The target was transcription elongation factor 1 homolog from Basidiomycota: MGKRKKSTRTPGAGRKKMPPLDTVFTCLFCHHERAVSCKIDDKARIGYLSCKICGQNFSADTDTLSQPIDVYSQWIDACEDVADNY

The starting binder was a nanobody: QLQLVESGGGLVQPGGSLRLSCEASGFTFIIPFMGWYRQAPGKQRELVAYIFLSGRANYADSVKGRFTISRDNAKNTVYLQMNSLRPEDTAIYYCAKANLSTSGVYADYWGKGTPVTVSS

In silico complex, binder last:
């Protein structure tokens, strides 16, 4: 079985401004929409979330592939762990 | 600036009850995630209970069934009802603004504490 790839590729697509990935989120604690922002400190390899409405914050270790949505997912997981642990 | 003021501590006999209060001020929003911690002399501070905005709560194993955390959001106040008190519950009790990290629950603002002594 050999490798096969036959595709019409569009090389050199011009640089376009893409819509940013979601970097603002709904607060898991006060429930206000677009209230949570993420900052990833590449030097420290740590991601921060903070809510501008209620002051809740969160931090998690990140790697070079981490995106704001990944830090938010870790926040969701931490909230579920806390809620499930009696 | 956010200020947390505890009250309701005191001296009580074993088997007795106390109700602690924590009023938050200097913050224009209801703090959605709050906790009670305690520190006995010579020991590390330990988490006792925490409560979410919804009223959902969690407890350290050592106090489950005896302590109840609750809140009155209209007053921006959190309570700790402590029943069936034991001498090992003797500590300074602190109200705190709680947060999450991947390592667990931590606090970034503290009250000055209210002492509780359980002694015959």
């Amino acid at each position: 079985m050999g490798k096969r790839k036959k595709s019409t590729r569009t090389p050199g697509a011009g640089r376009k401004k893409m819509p940013p990935l979601d970097t603002v989120f709904t607060c898991l604690f006060c429930h206000h929409e677009r209230a949570v922002s993420c900052k990833i400190d590449d030097k420290a390899r740590i991601g921060y979330l903070s809510c501008k409405i209620c002051g809740q914050n969160f931090s998690a270790d990140t790697d070079t592939l981490s995106q704001p949505i990944d830090v938010y997912s870790q926040w969701i997981d931490a909230c579920e762990d806390v809620a499930d642990n009696y | 600036q956010l200020q947390l003021v505890e009250s309701g501590g005191g001296l009580v006999q074993p088997g007795g009850s106390l109700r602690l209060s924590c009023e938050a001020s200097g913050f224009t929003f209801i703090i959605p995630f709050m906790g009670w911690y305690r520190q006995a002399p010579g020991k590390q501070r330990e988490l006792v209970a925490y409560i979410f905005l919804s009223g959902r709560a969690n407890y350290a194993d050592s106090v489950k069934g005896r302590f109840t955390i609750s809140r009155d959001n209209a007053k921006n106040t959190v309570y700790l009802q402590m029943n069936s008190l034991r001498p090992e519950d003797t500590a300074i009790y602190y109200c705190a603004k709680a947060n999450l990290s991947t390592s667990g629950v931590y606090a970034d603002y503290w009250g000055k504490g209210t002492p509780v002594t359980v002694s015959s």

The site joined a target strand beginning at Gly55 to a hydrophobic surface formed by the target's loop residue Phe29 and helical Ala78, Cys79 and Val82. The binder's CDR3 loop followed the strand, CDR1 lay against neighbouring loops, and CDR2 covered the end of the helix. Numbering runs sequentially along each chain, without an antibody scheme. All structures and binding changes were computed, not measured.

With Val105→Ile in place, predicted binding rose. The CDR3 valine had made no steady contact, whereas isoleucine reached target Val82, suggesting that its extra carbon suited the hydrophobic helix face. Binder Tyr50 and Phe52 lost their packing on that residue, while binder Arg56 gained a salt bridge to target Asp84. This design became the baseline.

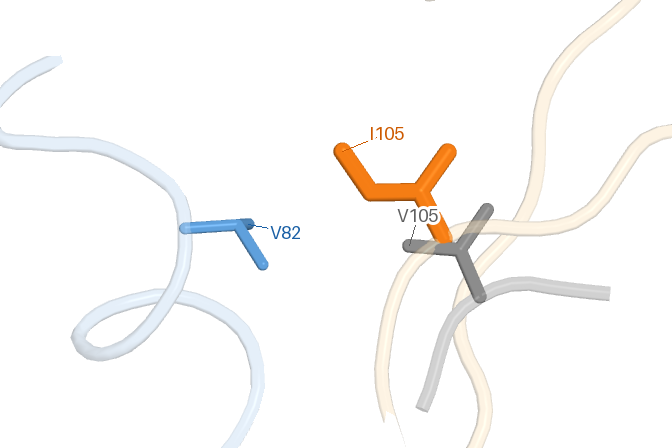
Val105→Ile beside target Val82, with the old side chain gray, the new one orange and the target blue. Here and below, any dashes link polar atoms that lie close in one sampled model; the text follows the consensus of the predictions, so the two can differ.

The Phe29→Val + Ile105→Leu design, set against the baseline, was a far weaker predicted binder. The CDR1 phenylalanine had rested on target Cys30, His32, Ile53 and Cys54, and the isoleucine on target Val82. No reliable complex emerged. Valine may have been too small to cover those loops, but the two effects could not be separated.

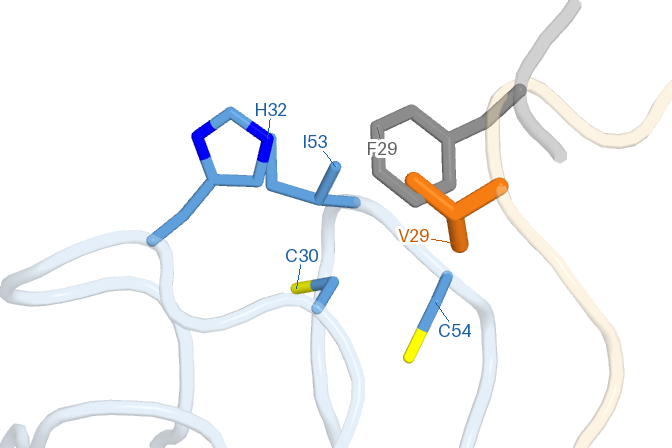
Phe29→Val near target Cys30, His32, Ile53 and Cys54.

In brief, the prediction for Phe29→Val + Tyr106→Asn was much worse. The same CDR1 ring was removed, along with a CDR3 tyrosine that only grazed target Asn57, and the binder's placement became uncertain. Suspicion fell on the recurring valine, though it was not isolated.

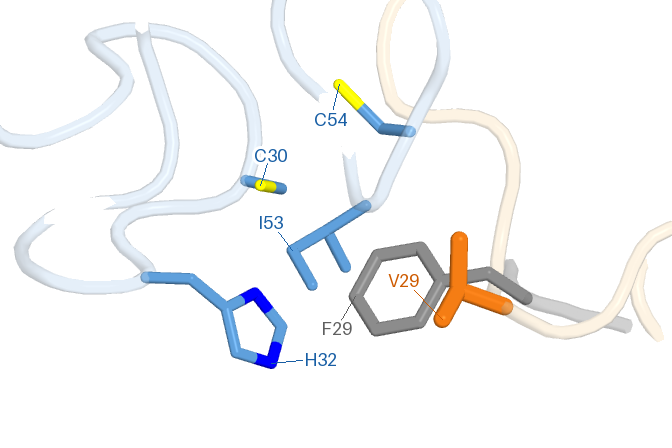
Phe29→Val with target Cys30, His32, Ile53 and Cys54.

The Asn58→Asp replacement badly hurt predicted binding. This CDR2 asparagine had only brushed target Val82, and the aspartate design could not be placed reliably. The shape was similar and the negative charge new, but so light a contact did not explain the loss.

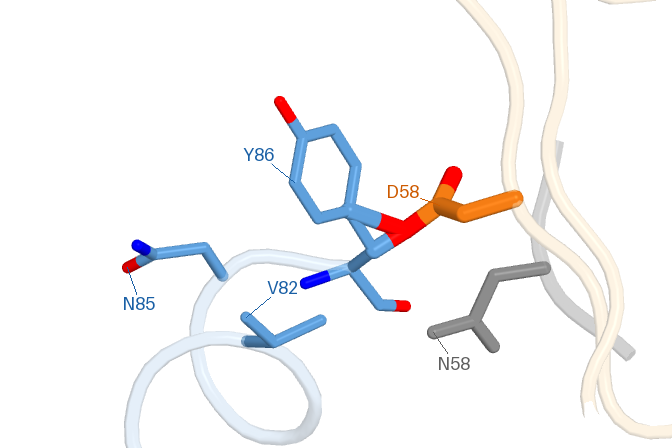
Asn58→Asp near target Val82, Asn85 and Tyr86.

The Ser103→Arg design was predicted to engage the target far less strongly than the baseline. The CDR3 serine had no steady partner, and the long, positive arginine left no dependable arrangement. The contacts offered no reason.

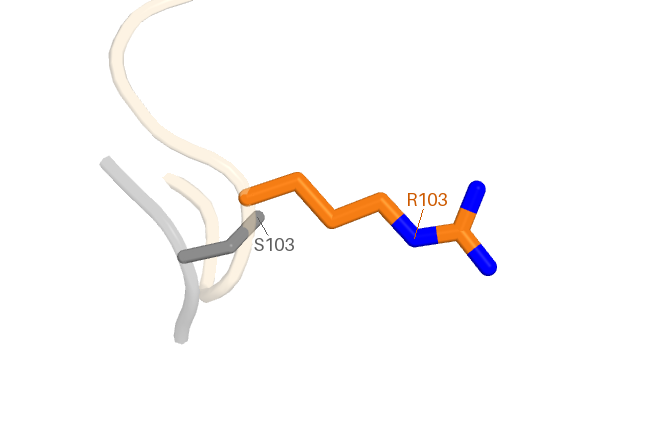
Ser103→Arg laid onto the earlier pose, with no target residue close enough to draw.

With Phe29→Gly + Leu53→Gly + Ser101→Thr + Ile105→Thr in place, predicted binding fell steeply. Besides the CDR1 ring, the binder gave up Leu53 against target Cys30 and Ile105 against target Val82; its Ser101 had only skimmed the site. Lost hydrophobic surface and more flexible loops could both explain why no clear binding mode remained.

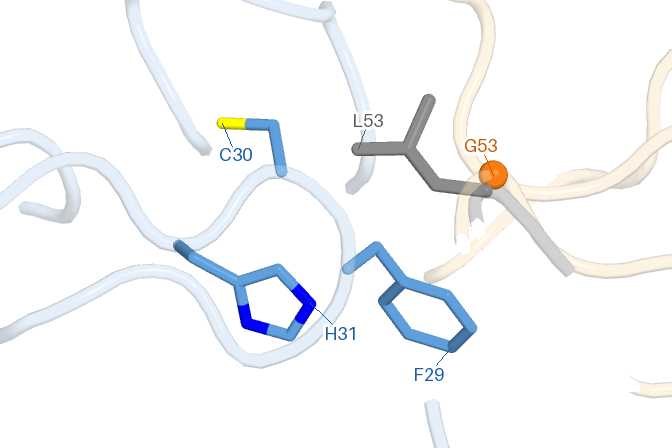
Leu53→Gly laid onto the earlier pose, near target Phe29, Cys30 and His31.

The Arg56→Lys + Lys97→Glu + Leu100→Phe + Ile105→Val design was a much weaker predicted binder than the baseline. It altered the arginine paired with target Asp84, reversed a charge beside the strand, enlarged the leucine lying between target Phe29 and the helix, and undid the earlier gain. With no trustworthy complex, blame could not be assigned.

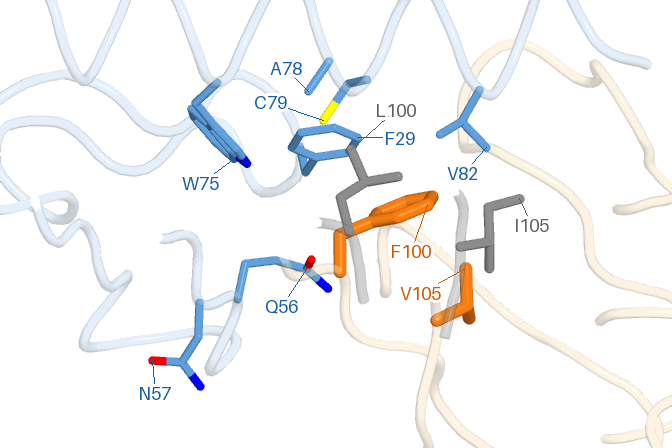
Leu100→Phe + Ile105→Val among target residues including Phe29, Ala78, Cys79 and Val82.

In a word, the prediction for Leu53→Ser + Asn58→Asp + Ala98→Ser + Ser103→Arg was better. Binder Arg103 formed a salt bridge with target Asp61, and binder Ser98 kept the backbone hydrogen bond to target Gln56, which also gained a bond from binder Asn99. The binder's Ser53 and Asp58 had no steady partners, and packing on target Cys30 was lost. The charge pair plausibly helped, yet Arg103 and Asp58 had each done badly alone, so context evidently mattered. All four replacements entered the baseline.

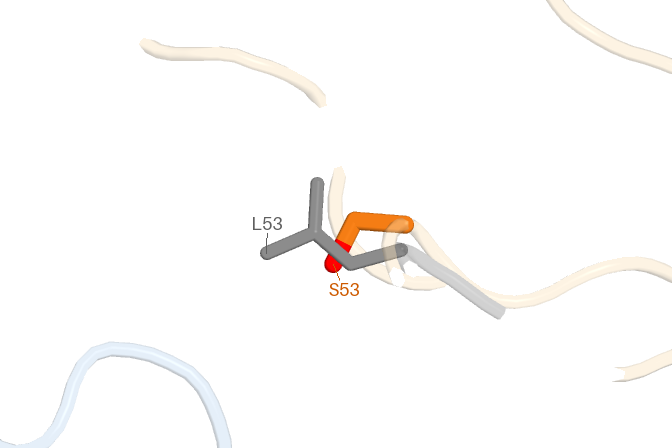
Leu53→Ser, with the old binder laid onto the new pose and no target residue close enough to draw.

The Asp58→Asn + Ser98→Ala + Arg103→Ser + Ile105→Val replacements severely hurt predicted binding. They left Ser53 as the only difference from the start, and the complex became uncertain. Removing the bridge to target Asp61 may have contributed; binder Asp58 and, by now, Ile105 had no steady contacts to lose.

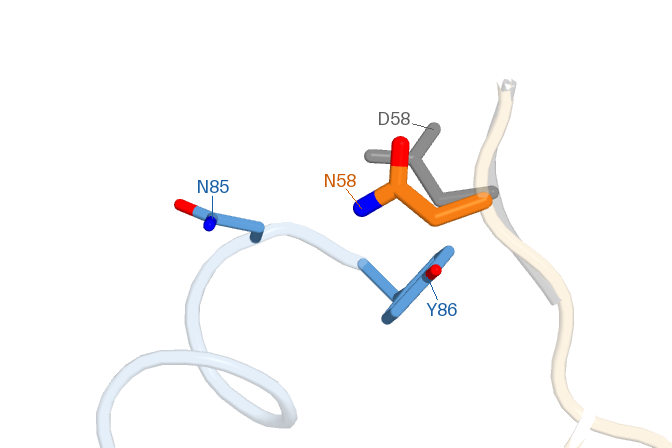
Asp58→Asn laid onto the earlier pose, near target Asn85 and Tyr86.

The Ala57→Thr + Ser98→Leu + Thr102→Val + Arg103→Ser design engaged the target far less strongly than the baseline in the model. Binder Thr102 had hydrogen-bonded to the backbone of target Ser59 and Asp61 while touching target Ala60 and Gln74. Valine has threonine's shape without its hydroxyl, so that loss, alongside the arginine's, may have loosened this end of CDR3. No reliable placement was available to confirm it.

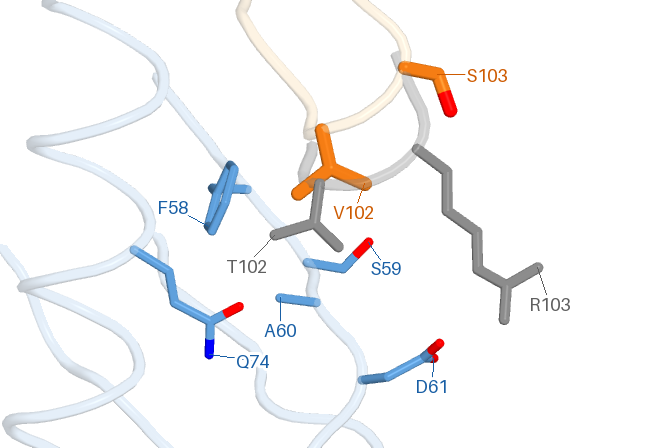
Thr102→Val + Arg103→Ser beside target Phe58 to Asp61 and Gln74.

With Phe52→Leu + Ala57→Thr + Ser98→Ala + Arg103→Ser in place, predicted binding stayed about level. The bridge to target Asp61 vanished and binder Leu52 made less contact than the ring had. Possibly in compensation, binder Tyr50 bonded to the backbone of target Val82, and binder Leu100 reached target Trp75. The bridge thus seemed dispensable here, and the baseline was retained.

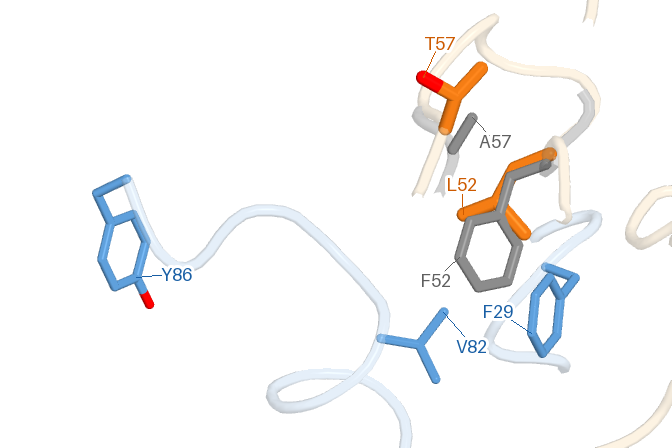
Phe52→Leu + Ala57→Thr near target Phe29, Val82 and Tyr86.

The Tyr50→Phe + Phe52→Leu design was a stronger predicted binder than the baseline. In CDR2, Phe50 kept a ring against target Val82, while Leu52 only brushed target Phe29 and Val82, where its predecessor had packed. Shedding a hydroxyl may have suited this nonpolar patch, but no new contact explained the gain. Both replacements were carried forward.

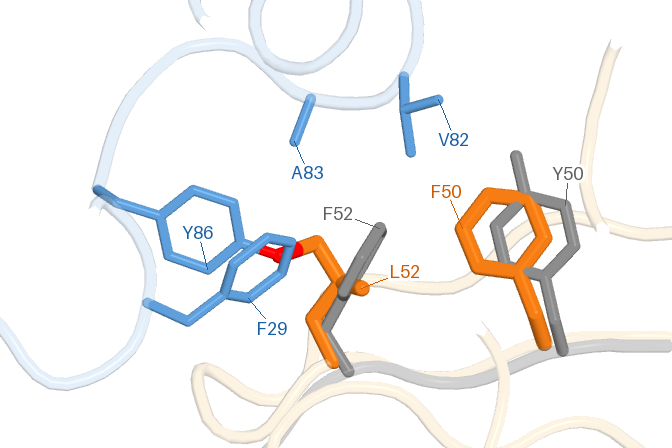
Tyr50→Phe + Phe52→Leu near target Phe29, Val82, Ala83 and Tyr86.

Summed up, the prediction for Phe50→Tyr + Ser98→Leu + Arg103→Ser + Ile105→Val was far worse. Binder Tyr50 added a hydrogen bond to the backbone of target Val82, binder Val105 touched the same residue, and binder Leu98 kept its backbone bond. However, the salt bridge disappeared, binder Ser101 lost target Ser59, and binder Thr102 lost target Asp61 and Gln74. Gains elsewhere apparently could not offset a looser hold on the strand.

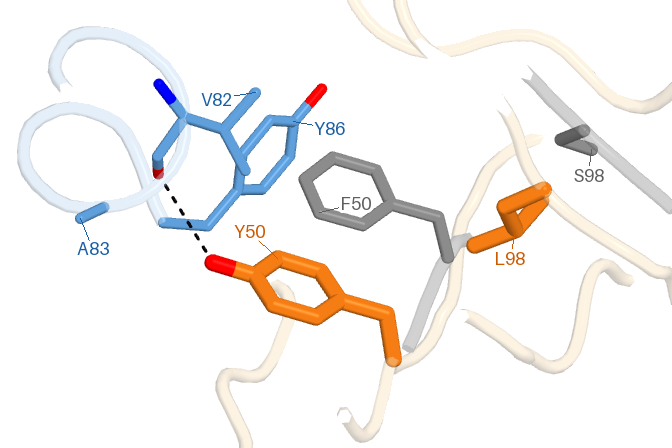
Phe50→Tyr + Ser98→Leu, with target Val82, Ala83 and Tyr86.

The Ser101→Arg replacement greatly hurt predicted binding. The small CDR3 serine had sat against target Ser59, and arginine yielded no convincing complex, perhaps because it could not fit so close to the strand.

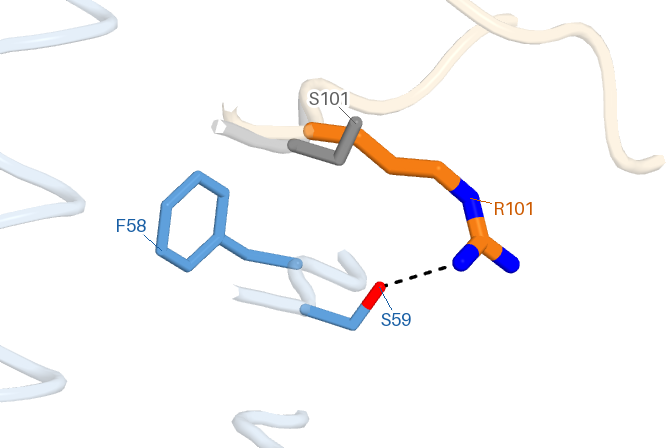
Ser101→Arg beside target Phe58 and Ser59.

The Lys97→Gln design was expected to engage the target much less strongly than the baseline. The CDR3 lysine had lain against target Gly55 and hydrogen-bonded to its backbone. Shorter, neutral glutamine left the placement uncertain, suggesting that reach or positive charge mattered.

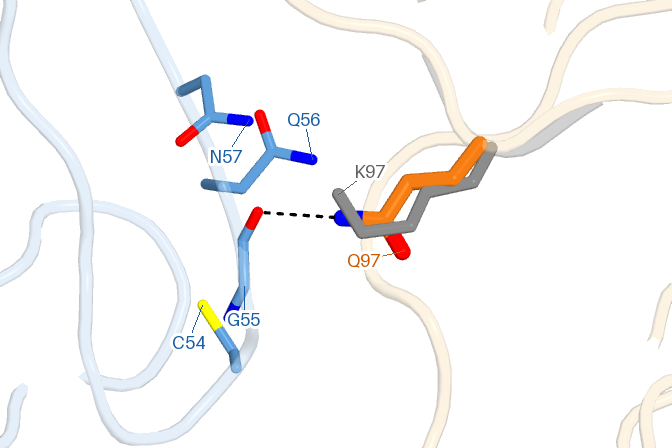
Lys97→Gln beside target Cys54 to Asn57.

With Phe29→Pro + Phe33→Trp in place, computed binding dropped sharply. Binder Phe29 had covered target Cys54, and binder Phe33 had met the target's own Phe29. No dependable complex remained. Proline may have distorted CDR1, or tryptophan may have crowded the aromatic contact.

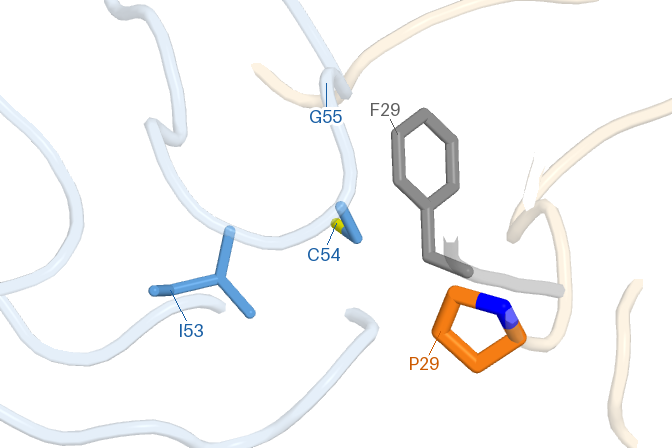
Phe29→Pro laid onto the earlier pose, near target Ile53, Cys54 and Gly55.

The Phe29→Ile + Ser98→Gln + Leu100→His + Tyr106→Gln design was a far weaker modelled binder than the baseline. Binder Leu100 had nestled among target Phe58, Ala78, Cys79 and Val82, probably a poor setting for polar histidine. The binder also lost rings near target Cys54 and the strand, so its uncertain placement had several possible causes.

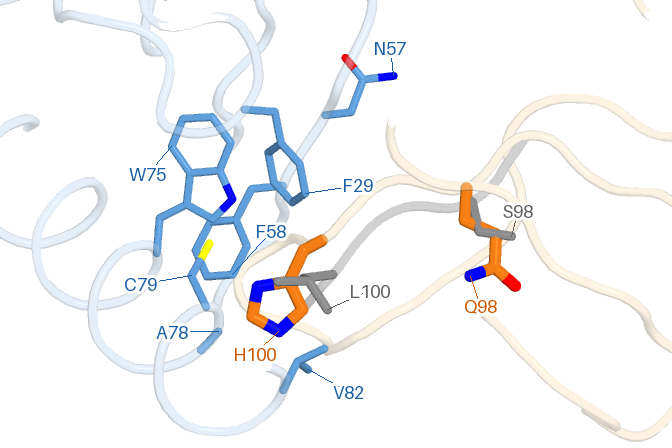
Leu100→His + Ser98→Gln laid onto the earlier pose, near target residues including Phe58, Ala78, Cys79 and Val82.

In short, the prediction for Phe33→Leu + Leu100→Phe + Ser101→Ala + Asp108→Met was much worse. These replacements altered side chains facing target Phe29, the helix and target Ser59, and removed the carboxylate bonded to target Asn57. No clear complex emerged to distinguish poor packing from lost polar contact.

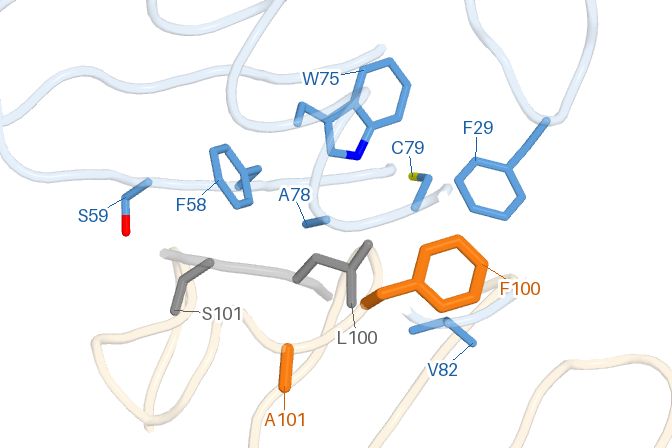
Leu100→Phe + Ser101→Ala near target residues including Phe58, Ser59, Trp75 and Val82.

The Leu100→Phe replacement alone severely hurt predicted binding. Leucine had fitted between target Phe58 and the helix while its backbone paired with that of target Ser59. Phenylalanine preserved hydrophobicity but gave no reliable placement, suggesting that a larger, flat ring did not suit the space.

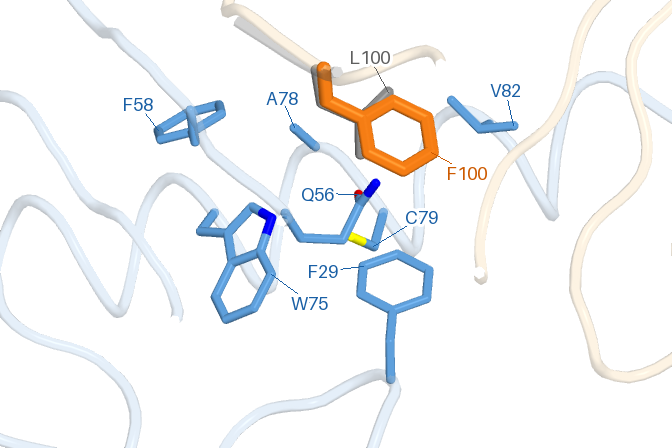
Leu100→Phe among target residues including Phe29, Phe58, Ala78, Cys79 and Val82.

The best design carried Tyr50→Phe + Phe52→Leu + Leu53→Ser + Asn58→Asp + Ala98→Ser + Ser103→Arg + Val105→Ile: QLQLVESGGGLVQPGGSLRLSCEASGFTFIIPFMGWYRQAPGKQRELVAFILSSGRADYADSVKGRFTISRDNAKNTVYLQMNSLRPEDTAIYYCAKSNLSTRGIYADYWGKGTPVTVSS

Its predicted binding was far better than the start's, with moderate confidence in the interface.

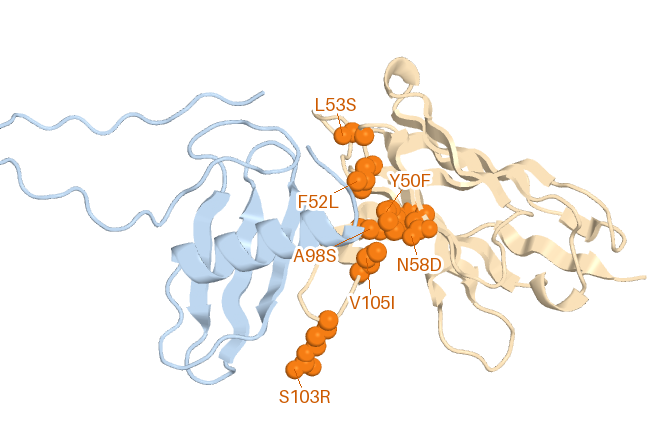
The final complex, with the target pale blue, the binder pale orange and side chains differing from the start as orange spheres.

The predictions favored a CDR3 hydrogen-bonded along the target strand. Single replacements supported a long, positive Lys97 at target Gly55, an aliphatic Leu100 between strand and helix, and a small Ser101 at target Ser59. They also favored isoleucine over valine at binder position 105, although its contact did not persist. Binder Ser98, Asn99, Thr102 and Asp108 supplied further hydrogen bonds, without individual tests, and binder Arg103 paired with target Asp61 only in a suitable background.

Around that core, the predictions favored hydrophobic cover, with binder Phe29 on target Cys54, binder Pro32 and Phe33 on target Phe29, and binder Phe50, accompanied by Leu52, on target Val82. In the binder, they argued against phenylalanine at 100, arginine at 101, glutamine at 97 and, on the evidence of combined replacements only, removing the ring at 29.